A tryptophan, the only one in the chain, lay on a strand of the target, a cold-shock protein from Arcobacteraceae. It shared the site with phenylalanines, a histidine, a tyrosine and several charged side chains. The binder was a nanobody, and residues are numbered sequentially along each chain, not by an antibody scheme.

Target sequence: MSNRYNGTVKWFNNEKGFGFIQLEDGTKDIFVHYREVNNTGYERVSLDENQKVSFLIGNNEKGDFAQDVEKI

Starting nanobody: ELQLVESGGGLVQAGGSLTVSCAASGSISGVDSMGWSRQAPGKERELVAEIFSDGGTYYADTVKGRFTISRDNAKNTLYLQMNSLKPEDTAMYYCAALFIYIEAGSDTEYWGQGTQVTVSG

Structure prediction before any mutation:
């Protein structure tokens, strides 16, 4: 069972389609791409600064990133 | 420094087809996304299509079903196949490549000079 995290969107660049979520505990920022936000289709979805979200955290060779991001 | 050069633009009749190409001066492996944007006179630039490192794609609603984006990493070239062209598709078409550096919290974006597509009729 994957752990879900809560956070708040620090910033999101709508033109480039990515940004960062600050973890609820304030310890780090997690990269988010629009494709991970409510990805029920192939629509481009954006996030707003200060939007509260829940998400999973994945990692790859580039670092940690948010997965399955939901607005809350 | 990556350079992008578009080609293949031109004059085409409504209902016609055209392929534009974007040649990169170096490797496009490791790029997070590449895409096509267009700008018509008096309008803001709009994203038309995007292809990601995993092969996933995005299309603007105005071109869905008519345009197809593809990439050939061996040739370092991005393509946009445009079918059922309309006068409203008339614009300068720009190729872009985006590199995202997650740990640095930064990105680098490269743009081409554009190729003109004009749809008459």
């Amino acid at each position: 069972m994957s752990n879900r995290y809560n956070g708040t969107v620090k910033w999101f660049n709508n033109e480039k389609g990515f940004g960062f979520i600050q973890l609820e505990d304030g310890t780090k920022d997690i990269f988010v791409h629009y494709r991970e936000v409510n990805n029920t289709g192939y629509e481009r979805v954006s996030l707003d600064e200060n939007q509260k979200v829940s998400f999973l955290i994945g990692n790859n060779e580039k670092g940690d990133f948010a997965q399955d991001v939901e607005k809350i | 420094e990556l350079q992008l050069v578009e080609s293949g633009g031109g004059l085409v009749q409504a209902g016609g087809s055209l392929t534009v190409s974007c040649a990169a001066s170096g490797s496009i492996s490791g790029v997070d996304s590449m895409g096509w944007s267009r700008q018509a006179p008096g309008k803001e630039r709009e994203l038309v299509a995007e292809i990601f490192s995993d092969g996933g794609t995005y299309y603007a609603d105005t071109v869905k079903g008519r345009f197809t984006i593809s990439r050939d990493n061996a040739k370092n070239t991005l393509y946009l196949q445009m079918n059922s062209l309309k006068p409203e598709d008339t614009a300068m078409y720009y190729c872009a490549a985006l590199f995202i550096y997650i740990e640095a919290g930064s990105d680098t974006e490269y743009w081409g000079q554009g190729t003109q597509v004009t749809v008459s009729g």

Every structure and every effect on binding here came from computation, not experiment.

At the start, the nanobody's CDR1 loop reached target K62, its CDR2 faced target H33, Y34, R35 and R44, and its CDR3 lay across target K16, F18, F31 and K62. Each candidate was made from the working design, meaning the best design so far, and compared with it.

The first candidate carried D32→Y in CDR1, where the aspartate had formed a salt bridge with target K62. The mutation was predicted to be harmful and was dropped. The tyrosine could not be placed reliably, but a neutral ring cannot pair charges with lysine, which may explain the loss.

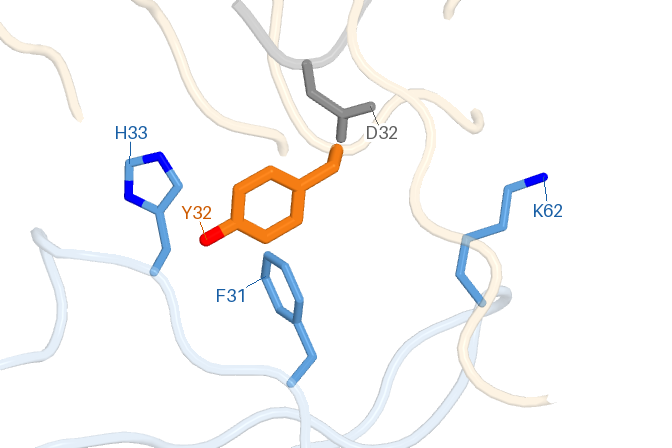
D32→Y beside target F31, H33 and K62, with the old side chain in gray, the new one in orange and target residues in blue. The close-ups each come from a single predicted structure, whose polar contacts are dashed; the text goes by what most predictions agree on, which may be fewer bonds.

In CDR2, F52→E replaced a phenylalanine that rested against target H33, Y34 and R35. This candidate was predicted to bind more weakly, so F52 stayed. No dependable model of the complex emerged. Glutamate could in principle attract the arginine, but that apparently did not make up for the ring's broad packing surface.

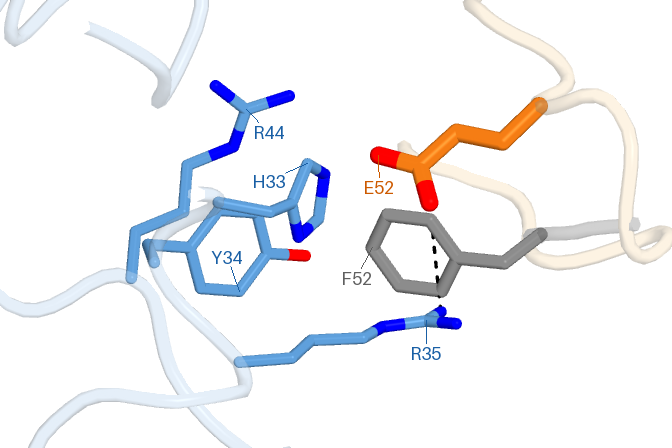
F52→E with target H33, Y34, R35 and R44.

Next came I100→W in CDR3. The isoleucine lay against target F18 and F31, while its backbone hydrogen-bonded to target K62. The mutation was predicted to be harmless but no improvement, and I100 was kept. The tryptophan's position was uncertain, leaving its tolerance unexplained.

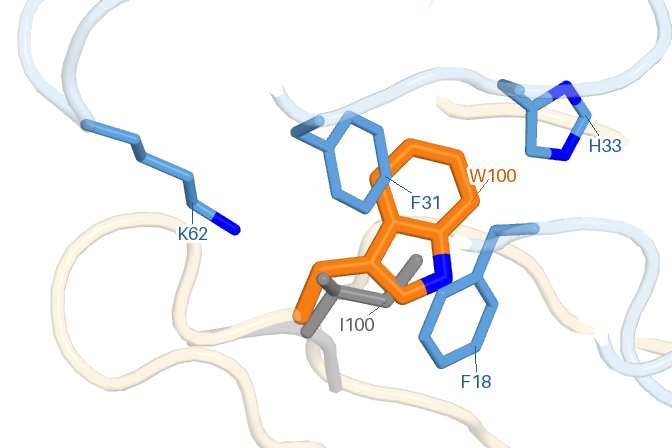
I100→W with target F18, F31, H33 and K62.

The mutation S33→T added a methyl group to a CDR1 serine that had no consistent contact with the target. It was predicted to be helpful and entered the working design. The threonine only grazed target H33, while binder L98 gained a contact with target K16. A β-branched side chain may have steadied the loops, since so light a touch hardly explains the gain.

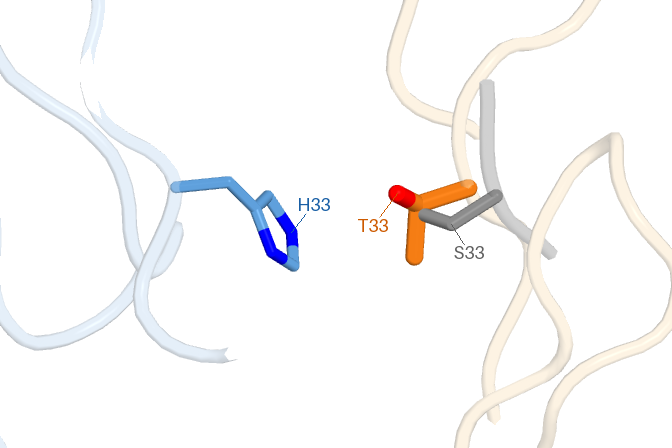
Binder S33→T beside target H33.

With T33 in place, F52→D put an aspartate where the binder's ring had met target H33, Y34 and R35. It was predicted to diminish binding sharply and was discarded. The bound arrangement was unresolved, but so short and polar a side chain probably could not cover the same patch.

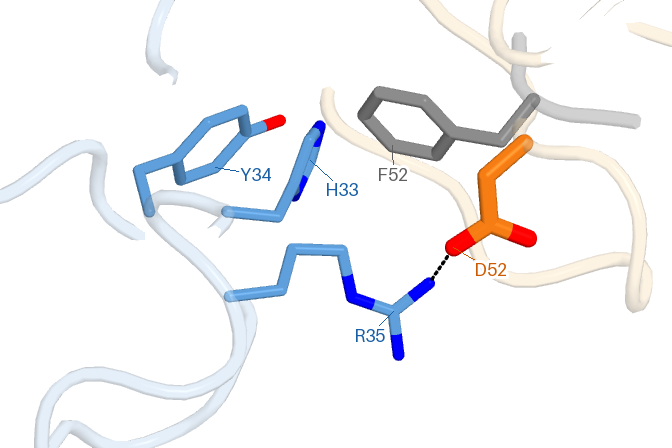
F52→D with target H33, Y34 and R35.

Elsewhere in CDR2, Y58→L exchanged a tyrosine that leaned on target R44. Weaker binding was predicted, and Y58 remained. The leucine's contacts could not be assigned with confidence. An aromatic face suits arginine's flat, charged guanidinium group, and a branched aliphatic chain was presumably a poorer partner.

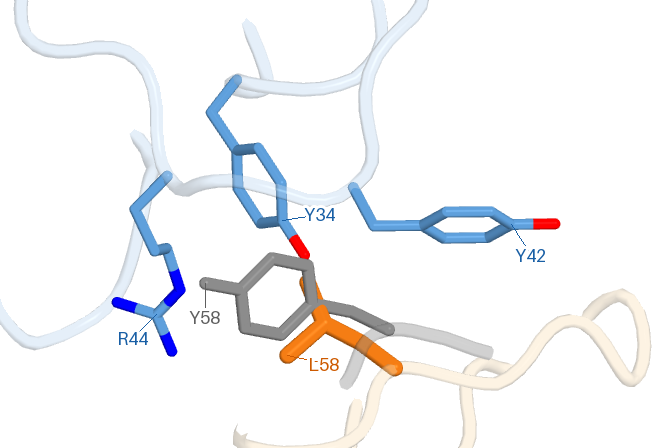
Y58→L with target Y34, Y42 and R44.

One candidate combined D32→G with E103→T. Binder D32 had paired with target K62, which binder E103 only brushed. Together the mutations were predicted to be very harmful, and neither was kept. There was no trustworthy structure to inspect. Removing negative charge around the lysine is a plausible cause, though the blame cannot be divided between them.

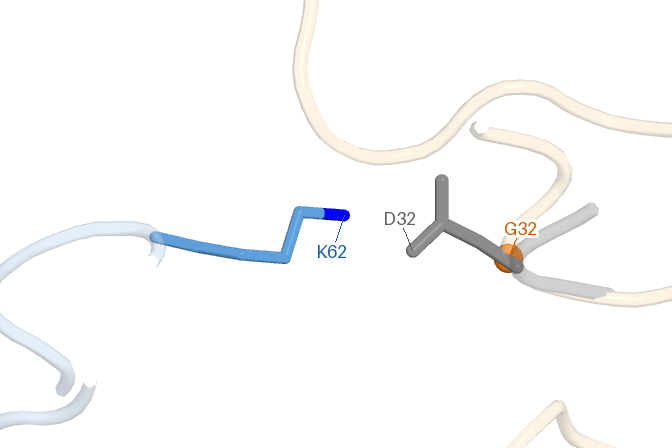
D32→G near target K62, with the variant laid onto the earlier design's pose.

In CDR3, G105→K gave a long, positive side chain to a position where glycine had just skimmed target W11 and F20. This candidate was predicted to bind much more tightly and became the working design. The lysine lay along target F20 and D29 and formed a salt bridge with that aspartate. The added packing and charge pairing seem to have outweighed its closeness to the like charge of target K10.

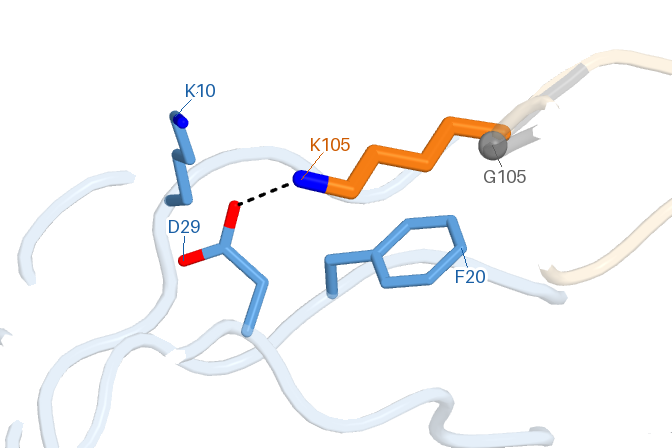
G105→K with target K10, F20 and D29.

On this background, I102→R altered a CDR3 residue that sat against target F31 and K62. Predicted binding was about unchanged, and the isoleucine stayed. Arginine kept the same partners, probably because its hydrocarbon stem could stand in for isoleucine. Binder K105 was also no longer close to target K10, with no evident net benefit.

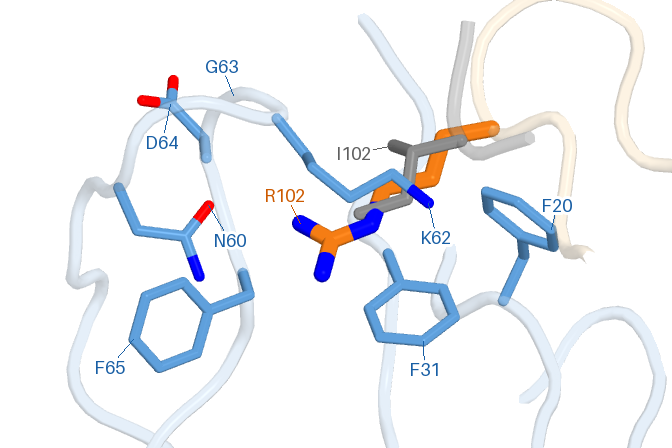
I102→R among target residues including F20, F31, K62 and D64.

The mutation F52→D was then tried with K105 present, again removing the ring that contacted target H33, Y34 and R35. It was predicted to be strongly harmful and was rejected. The aspartate touched target R35 and made a salt bridge with it, but no longer reached H33 or Y34. An ion pair, which must compete with water, was apparently a poor trade for broad aromatic packing.

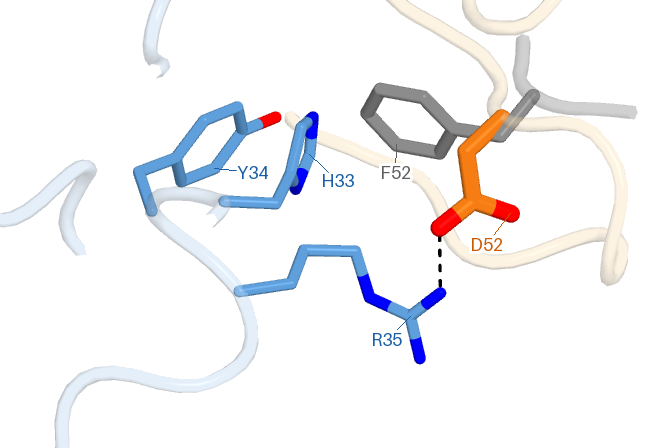
F52→D in the K105 design, with target H33, Y34 and R35.

With F52→Q, a neutral amide took the ring's place against target H33, Y34 and R35. This was predicted to diminish binding, so phenylalanine was retained. Glutamine contacted target H33 and R35 but missed Y34, and binder E109 lost its contact with target K16. Since an uncharged replacement also fell short, the ring itself probably mattered.

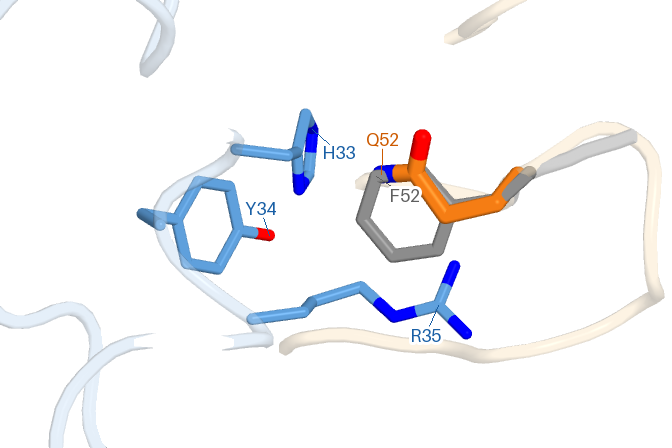
F52→Q with target H33, Y34 and R35.

Another candidate joined E50→R to I100→L. In CDR2, E50 had hydrogen-bonded to target Y34 and formed a salt bridge with target R44. Binder I100 had rested on target F18 and F31, with its backbone bonded to K62. The pair was predicted to bind far more weakly and was set aside. No reliable pose was found. Placing arginine opposite arginine is a likely cause, although the leucine's altered shape may have contributed.

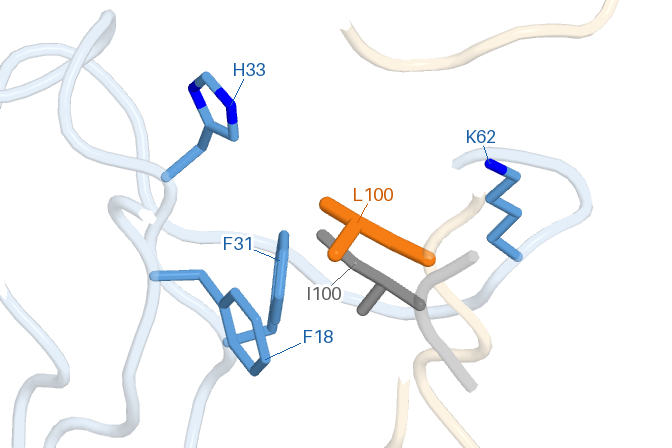
I100→L with target F18, F31, H33 and K62.

The mutation D32→Y returned, now alongside T33 and K105, replacing the binder's charge partner for target K62. It was predicted to diminish binding greatly, and D32 stayed. The tyrosine pressed against target F31, H33 and K62, and the backbone of binder G30 gained a hydrogen bond to that lysine. However, the salt bridge was gone, binder I100 lost its backbone bond to K62, and binder F52 parted from target Y34. The bulky ring seems to have made its contacts at the expense of better ones.

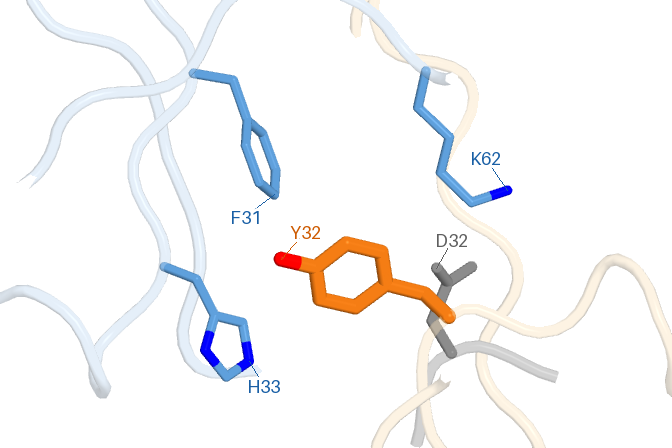
D32→Y in the K105 design, with target F31, H33 and K62.

Two CDR2 mutations, E50→W and G56→D, came together. The glutamate had engaged target Y34 and R44, and the glycine had lightly touched target R35. The combination was predicted to be very harmful and was not adopted. Its contacts remained uncertain. Lost charge pairing, tryptophan's bulk or the loss of glycine's backbone freedom could each have played a part.

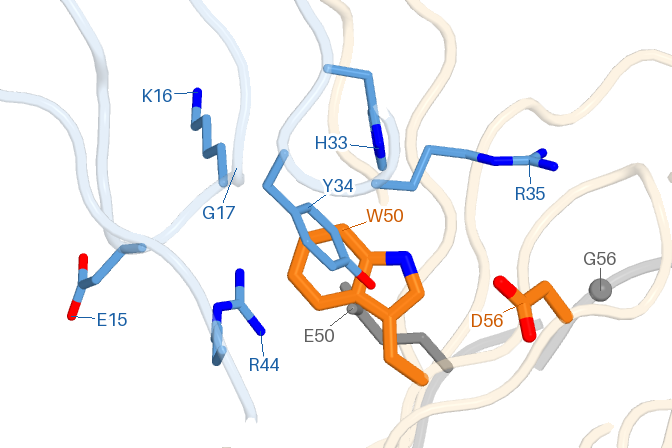
E50→W and G56→D with target residues including H33, Y34, R35 and R44.

The single mutation E50→L removed the binder carboxylate that bonded to target Y34 and paired with target R44. Much weaker binding was predicted, and E50 was kept. Although the complex could not be modelled with confidence, this candidate isolated the position. Leucine is roughly glutamate's size, which suggests that the polar, charged tip was what counted.

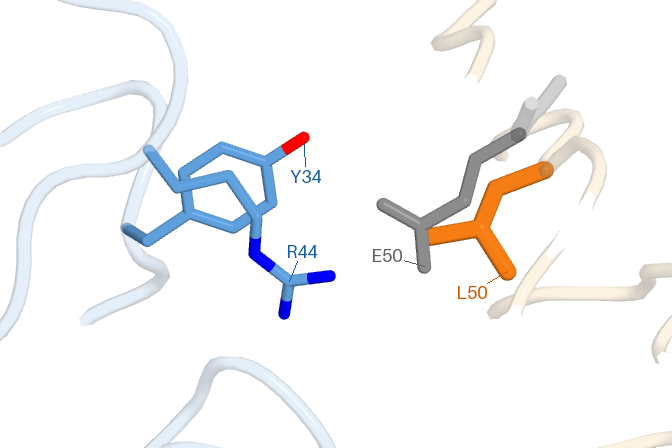
E50→L with target Y34 and R44.

Then Y58→L was revisited with K105 present, taking away the binder ring that lay against target R44. It was predicted to be strongly harmful and was dropped. The leucine settled against target Y34 and Y42 instead of the arginine. That supported the inference that pairing the ring with R44 was worth more than other packing nearby.

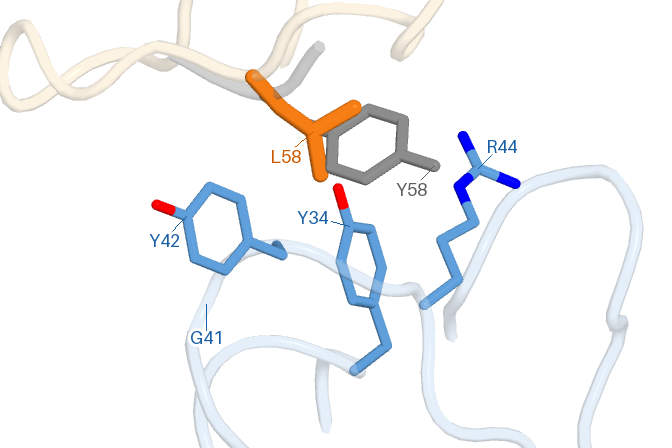
Y58→L with target Y34, G41, Y42 and R44.

In CDR3, I102→P was combined with K105→Q. The isoleucine had contacted target F31 and K62, while the lysine had lain on target F20 and paired with D29, close to target K10. This candidate was predicted to bind more tightly, and both mutations entered the working design. Proline kept the isoleucine's partners. Glutamine stayed on target F20 and hydrogen-bonded to target K10, W11 and D29. An amide both donates and accepts hydrogen bonds, so it plausibly suited these mixed charges without repulsion, while proline may have stiffened the loop. Neither mutation was tried alone, so the credit belongs to the pair.

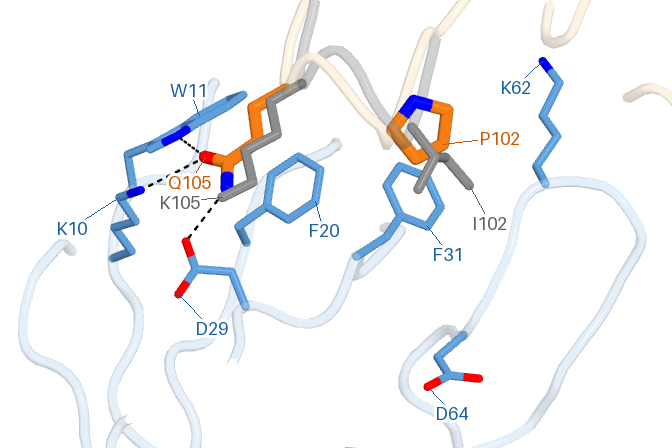
I102→P and K105→Q with target K10, W11, F20, D29, F31, K62 and D64.

A further candidate carried D32→W and E109→A. Binder D32 had formed its salt bridge with target K62, and binder E109 had rested against target K16. The mutations were predicted to diminish binding severely, and both were discarded. Tryptophan lay against target F31 and H33 and hydrogen-bonded to the histidine, alanine made no lasting contact, and binder R45 gained a salt bridge with target E15. Meanwhile, the hydrogen bonds from binder I100 to target K62 and from binder Q105 to target K10 disappeared. The disruption around K62 resembled that seen with tyrosine, though the alanine may share responsibility.

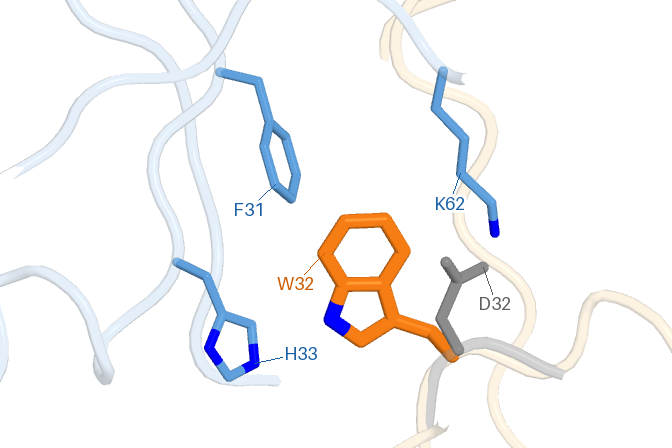
D32→W with target F31, H33 and K62.

The mutation Q105→I put a hydrocarbon where the binder's amide had bonded to target K10, W11 and D29 and lain against F20. This candidate was predicted to bind much more weakly, so Q105 remained. Isoleucine contacted target W11 and F20, but the hydrogen bonds were lost. Despite its aromatic neighbours, this position apparently needed a polar tip.

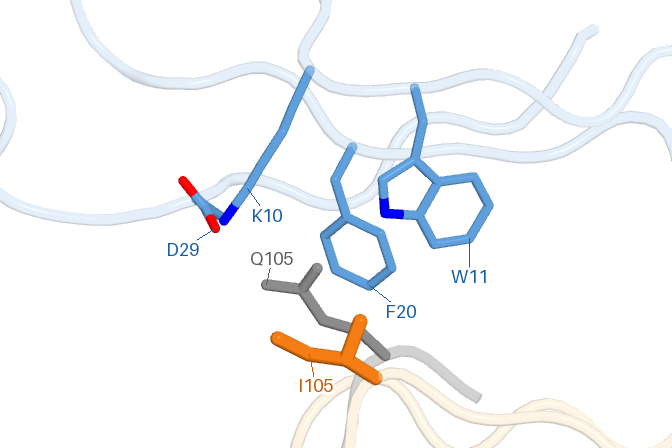
Q105→I with target K10, W11, F20 and D29.

The best design overall therefore differed from the start by S33→T, I102→P and G105→Q, the last reached by way of lysine. It was predicted to bind much more tightly than the starting nanobody, and its interface was modelled with confidence.

Final nanobody: ELQLVESGGGLVQAGGSLTVSCAASGSISGVDTMGWSRQAPGKERELVAEIFSDGGTYYADTVKGRFTISRDNAKNTLYLQMNSLKPEDTAMYYCAALFIYPEAQSDTEYWGQGTQVTVSG

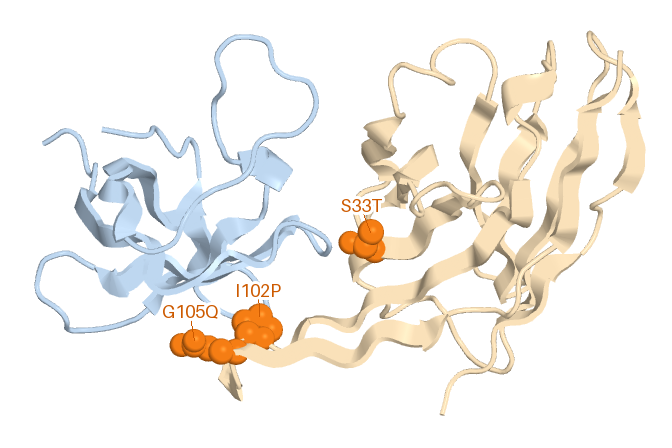
The whole final complex, with the target in pale blue, the binder in pale orange and the side chains that differ from the start as orange spheres.

Taken together, the predictions favored a binder that met this target's basic residues with acids. Binder D32 paired with target K62, while D54 and D107, which were never varied, paired with target R35 and K16 respectively. Glutamate was also preferred at binder position 50, where it hydrogen-bonded to target Y34, although its earlier salt bridge with R44 was absent from the final model. Aromatic rings were favored in CDR2, with F52 across target H33, Y34 and R35, and Y58 against target R44, which framework L47 also touched.

In CDR3, the nonpolar L98, I100 and P102 covered target F18 and F31. There was some latitude here, since tryptophan at 100 and arginine at 102 were each predicted to be harmless in place of isoleucine. Binder position 105 did best with a side chain long enough to lie on target F20 and polar enough to engage D29, as glutamine did in the company of P102. In CDR1, threonine was preferred to serine at 33.

The predictions argued against bulky rings at binder position 32, removing the acid at 50, trading the rings at 52 and 58 for smaller side chains, and a purely hydrophobic residue at 105. Several such candidates made new contacts and were still predicted to bind more weakly, so each contact gained had to be weighed against those it displaced.